Target, a transcriptional regulator: MTTTDAAEAAGTETGPEEIVTDHDRGIHGYHHQKAEHLKRLRRIEGQVRGLQRMVDEDVYCIDILTQVSASTKALQSFALQLLEEHLRHCVADAAVKGGEEIDAKVEEATKAIARLLRT

Starting design, a 76-residue minibinder: GLTIAQLLALIGLFFPAIRELFAKLPKTDEEREQAKKEAMGLMDEAIDTSDVDMTDEERREAKRKFRRQIREIFKR

The site lay on target helices and was largely nonpolar, with L80, L83, L87, V91, I113, L116 and L117 set among polar residues such as Q76, E84 and T110. The binder met it with helices 1 and 3. All structures were computed, as was every judgment of whether a change raised, lowered or preserved binding; nothing was measured. Below, residues belong to the binder unless marked as the target's, and the reference is the best design up to that point.

The first design carried L25→K, at a loop position where leucine only grazed target K73 and Q76. The predicted effect was a far tighter hold on the target, and this design became the reference. K25 only skimmed target T72 and Q76, so its own contacts did not explain the gain. Elsewhere, E72 no longer lay near target E107, which may have eased repulsion between the two acids.

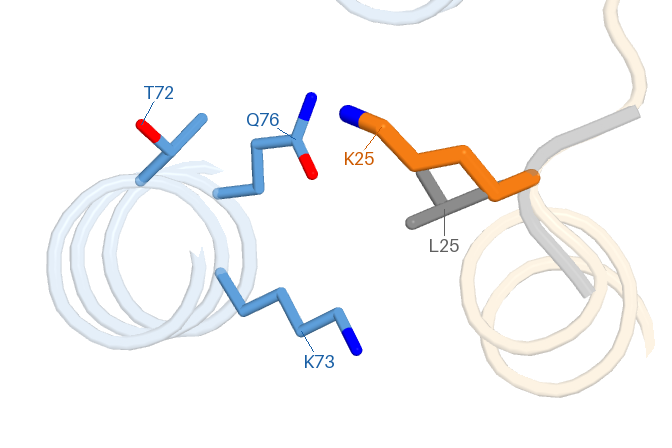
L25→K beside target T72, K73 and Q76, with the old side chain in gray, the new in orange and target residues in blue. These views use one predicted model apiece and draw its polar contacts as dashes; some don't hold up in repeat predictions, and the text doesn't count them.

In F15→M + R19→K + T55→S, two changes fell on helix 1, where F15 had rested against target L83, E84 and I113, and R19 had touched target L80 and formed a salt bridge with target E84. Loop residue T55 had no lasting target contact. Applied to the reference, the set was predicted to disfavor binding strongly. The binder could not be placed reliably. Loss of the aromatic ring or of arginine's broad charged group could have been responsible, but the changes were not separated.

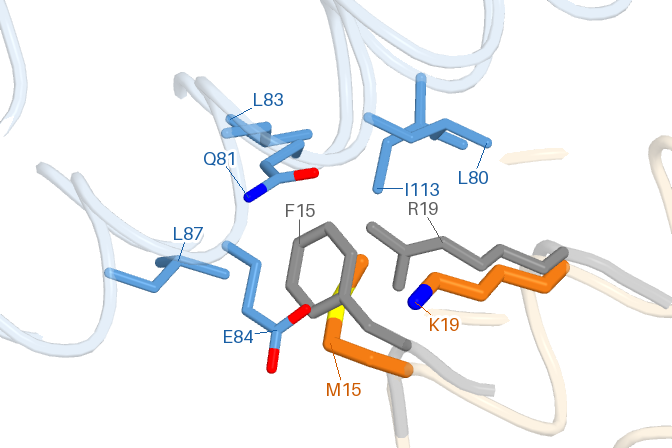
F15→M + R19→K with target L80, Q81, L83, E84, L87 and I113.

E38→D + A39→L altered two helix 2 residues, neither in steady contact with the target. Computed binding afterward was stronger, and both changes were carried forward. D38 and L39 also stayed off the interface, but K25 now lay against target L117 and hydrogen-bonded to the backbone of target L117 and T119. The pair may have acted indirectly, by adjusting how the binder presented its loop.

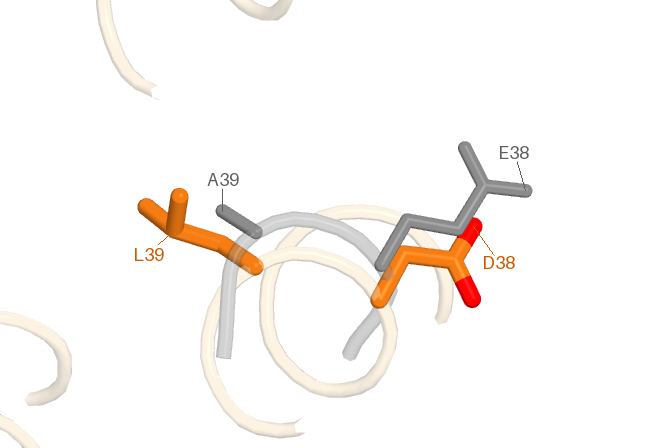
E38→D + A39→L, with no target residue near enough to be drawn.

The next design combined K25→Q + K65→E + K75→Y. Besides its contacts with target L117 and T119, K25 had hydrogen-bonded to target Q76 and the backbone of target L116. K65 and K75 had only brushed target D103 and R118, respectively. With these changes present, modelled binding appeared greatly diminished, and no dependable pose emerged. Glutamine may have suited the backbone carbonyls less well than lysine's positive tip, and E65 may have repelled target D103.

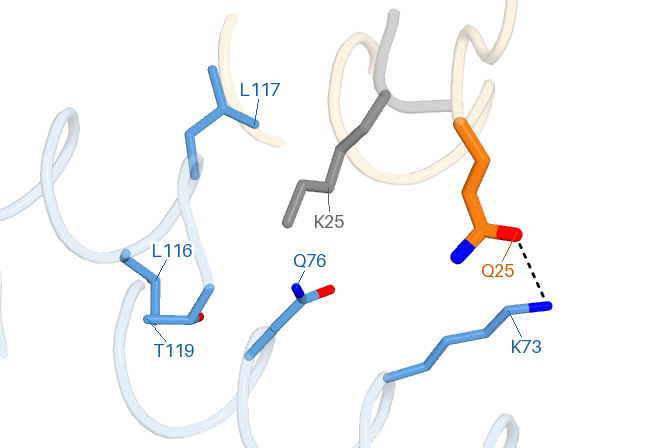
K25→Q with target K73, Q76, L116, L117 and T119.

I11→K + L21→I changed helix 1, where I11 had nestled against target L87, R88 and V91, and L21 against target L117. The binder's predicted hold loosened sharply, and its position on the target became uncertain. A lysine facing nonpolar side chains and an arginine would probably be costly to bury, although the reshaped side chain at position 21 may have contributed.

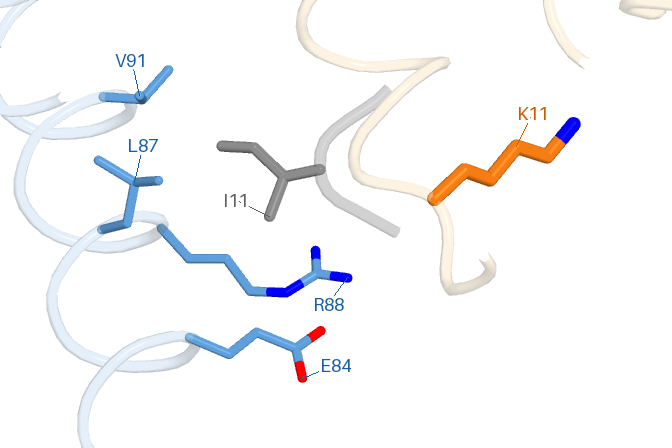
I11→K, laid onto the earlier design's pose, with target E84, L87, R88 and V91.

F15→H replaced only the ring that sat against target L83, E84 and I113. The modelled complex seemed far more loosely bound, with no trustworthy arrangement from which to read contacts. Histidine is aromatic but smaller and more polar than phenylalanine, which suggested that a ring alone was not enough and that nonpolar bulk mattered.

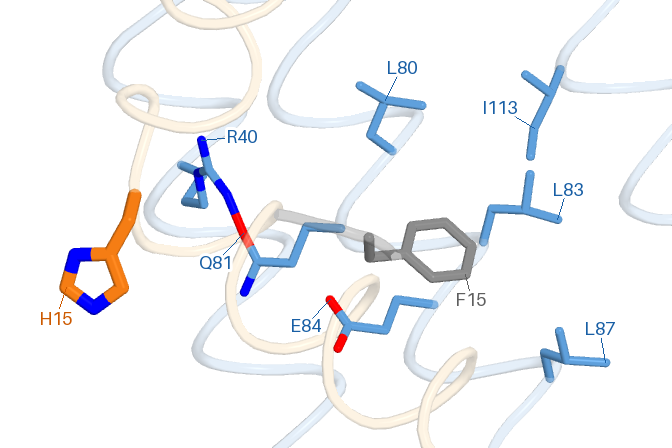
F15→H, laid onto the earlier design's pose, with target R40, L80, Q81, L83, E84, L87 and I113.

L21→V + F22→N altered neighbors in helix 1. L21 had touched target L117, while F22 had spanned target L80, I113, L116 and L117. The predicted result was a much looser hold. V21 made no steady contact, and N22 kept only target L117. L7 also lost target I102, and K25 lost its packing and hydrogen bond with target L117. The smaller side chains, one of them polar, probably left the hydrophobic patch poorly covered.

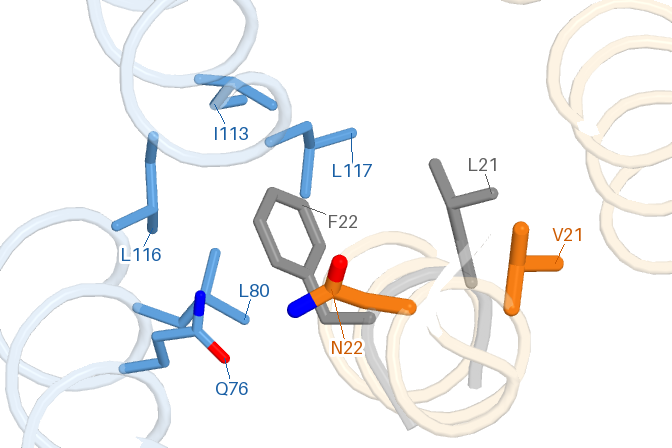
L21→V + F22→N with target Q76, L80, I113, L116 and L117.

F22→Y + F74→R added a hydroxyl to the ring on that same patch and replaced a helix 3 phenylalanine that had leaned on target L117. The pair was computed to disfavor binding heavily, and no well-defined complex was obtained. Both changes brought polar groups toward nonpolar surface, so either could have been responsible.

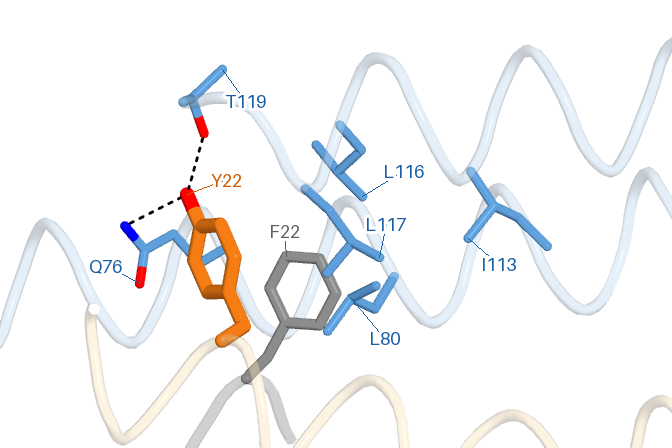
F22→Y with target Q76, L80, I113, L116, L117 and T119.

F15→V put a short, branched side chain where the ring had met target L83, E84 and I113. Predicted binding was far weaker, and the binder's placement was unresolved. Because valine is also hydrophobic, the position appeared to need phenylalanine's reach or flat shape as well as its nonpolar character.

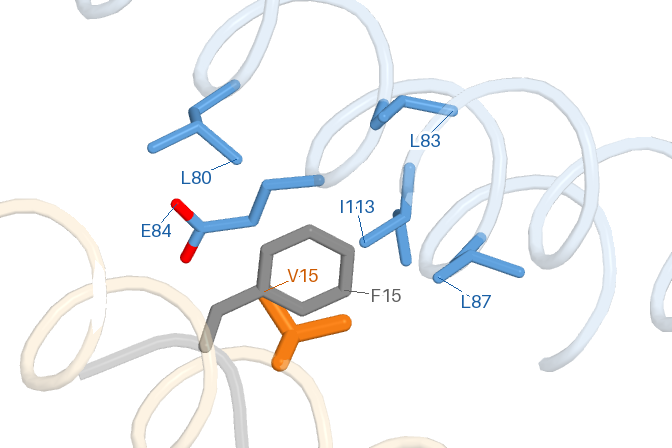
F15→V with target L80, L83, E84, L87 and I113.

P16→A + A46→S + D56→P changed helices 1, 2 and 3, respectively, at positions without stable target contacts. In their presence, computed binding appeared enhanced, and the design became the reference. The new residues did not engage the target either, so contacts offered no explanation. Alanine may have steadied helix 1 by restoring a backbone hydrogen bond that proline cannot donate, but no design tested it alone.

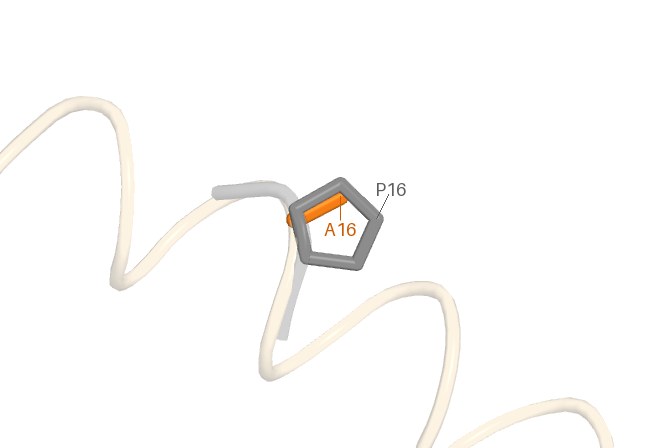
P16→A, with no target residue near enough to be drawn.

F22→M replaced a residue that now rested on target Q76, L80, I113, L116 and L117 and made a backbone hydrogen bond with target Q76. With this change, the modelled hold loosened greatly. M22 kept most of the packing but lost target I113 and the hydrogen bond. F15 gained target L80, while K25 lost its packing against target L117 and its bond to target T119. A flexible chain apparently could not fill the patch or support the nearby loop as the rigid ring had.

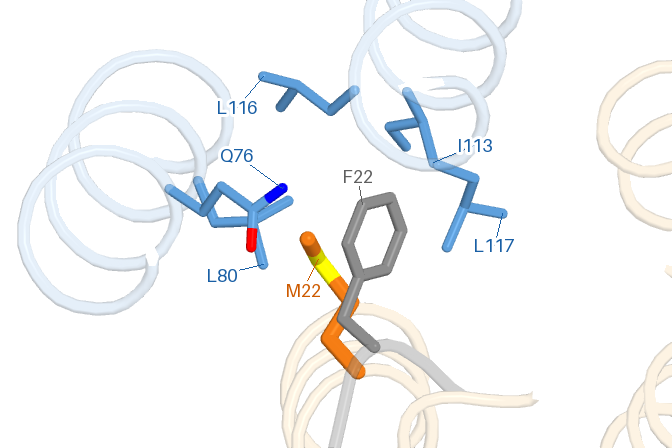
F22→M with target Q76, L80, I113, L116 and L117.

Another design carried R19→T + Q69→Y + E72→F. R19 had formed the salt bridge with target E84. On helix 3, Q69 had touched target V106 and hydrogen-bonded to target T110, and E72 had grazed target T110 and A114. The computed complex seemed much more loosely bound. T19 merely brushed target L80. Y69 hydrogen-bonded to target D103 and lay against target V106, E107 and T110; F72 and I73 met target T110; and R68 formed a salt bridge with target D103. These gains apparently did not offset the costs, which may have included losing the original polar pairings.

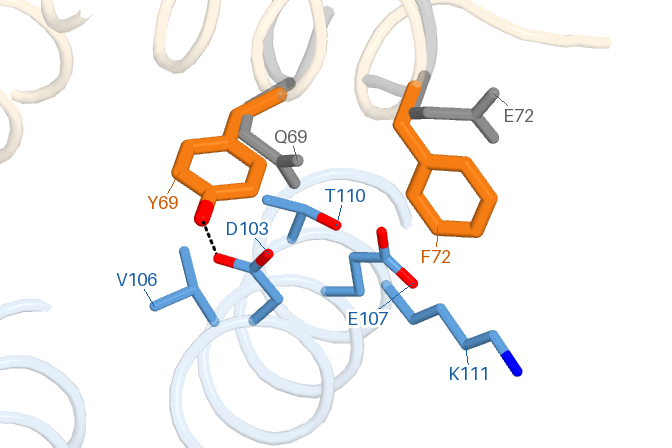
Q69→Y + E72→F with target D103, V106, E107, T110 and K111.

I11→L + L21→F kept both positions hydrophobic. I11 had contacted target L87 and V91, and L21 target L117. The expected hold on the target was far looser. L11 retained only target L87, and although F21 still met target L117, K25 no longer packed there. Shape probably mattered: leucine's different branching may have fitted poorly, or the larger ring may have displaced K25.

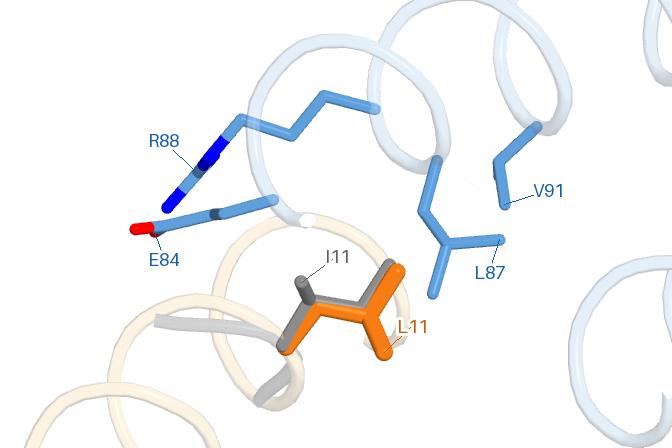
I11→L with target E84, L87, R88 and V91.

L8→I + F14→I + I73→V introduced side chains that branch next to the backbone. L8 had lain against target R88 and V91, with a backbone hydrogen bond to the former, while F14 and I73 had both touched target I113. Applied to the reference, the set strongly disfavored predicted binding and left the pose in doubt. Reduced bulk around target I113, or the lower helix preference of such branching, could have contributed.

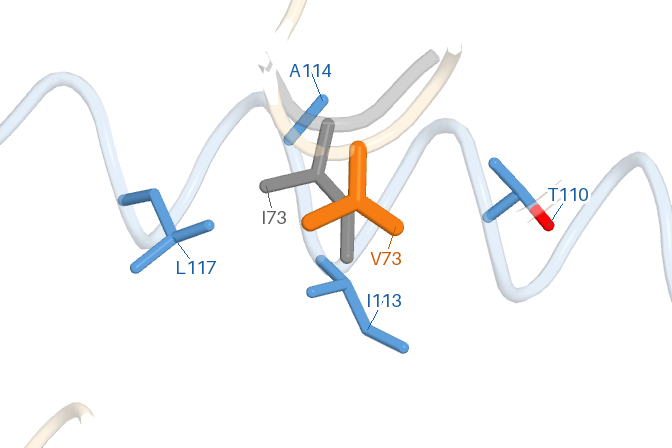
I73→V with target T110, I113, A114 and L117.

L21→V + F22→Q + F74→M changed residues that converged on target L117, with F22 also reaching target Q76, L80, I113 and L116. Modelled binding afterward was much weaker. V21 lost steady contact, M74 only skimmed target L117, and Q22 touched target L117 and hydrogen-bonded to target Q76. F15 gained target L80 and I73 gained target T110, but K25 lost its packing on target L117 and its bond to target T119. Glutamine's hydrogen bond seemed a poor substitute for broad nonpolar coverage, though the changes were not isolated.

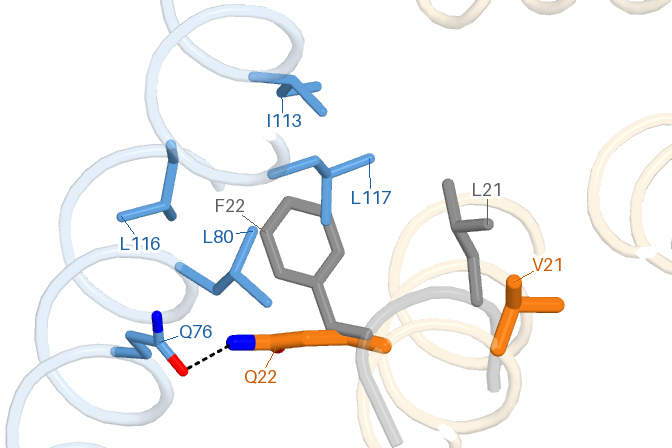
L21→V + F22→Q with target Q76, L80, I113, L116 and L117.

F15→T + E72→H replaced the ring against target L83, E84 and I113 and a glutamate that lightly touched target T110 and A114. In their presence, predicted binding appeared severely diminished, and no reliable pose was found. Small, polar threonine probably shared the shortcomings of valine and histidine at position 15, although an effect of H72 could not be excluded.

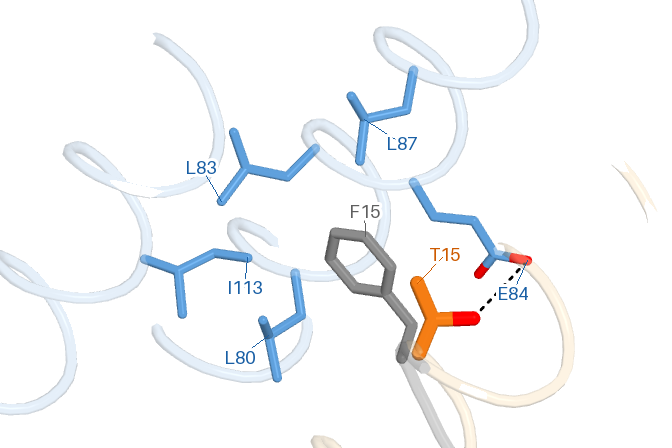
F15→T with target L80, L83, E84, L87 and I113.

The best design overall carried L25→K + E38→D + A39→L + P16→A + A46→S + D56→P. Its interface was modelled with confidence, and it was predicted to bind far better than the starting design.

Final sequence: GLTIAQLLALIGLFFAAIRELFAKKPKTDEEREQAKKDLMGLMDESIDTSDVDMTPEERREAKRKFRRQIREIFKR

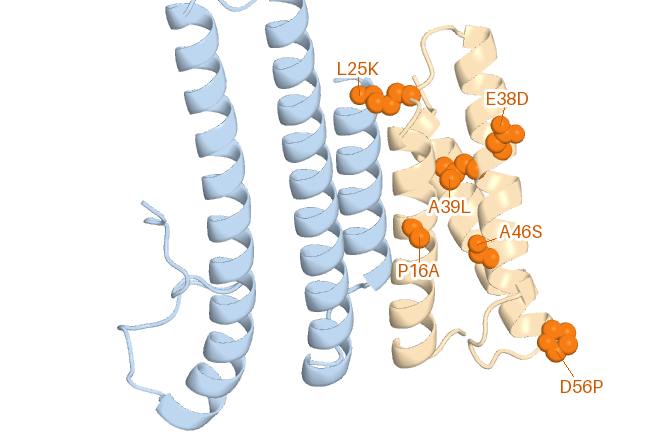
The whole final complex, with the target in pale blue, the binder in pale orange and side chains that differ from the start as orange spheres.

The predictions favored a continuous hydrophobic face on helix 1, running from I4, L7, L8 and I11, near target L87, V91, A95 and I102, through F14, F15 and I18 to L21 and F22 at target L117. Single changes gave the clearest support to phenylalanine at position 15, against target L83, E84 and I113, and at position 22, across target L80, I113, L116 and L117. Nonpolar I73 and F74 completed this face from helix 3. Around it, the predictions favored lysine at position 25, which came to reach the target backbone. The best design also kept R19 paired with target E84 and Q69 with target T110, although neither was tested alone.

The predictions disfavored smaller, more flexible or more polar replacements for F15 and F22. They also went against combinations that put charge into the hydrophobic face, reshaped its side chains or traded its polar pairings for extra packing. The predicted gains came from the loop at the edge of the site and from positions outside the interface, with the hydrophobic face left intact.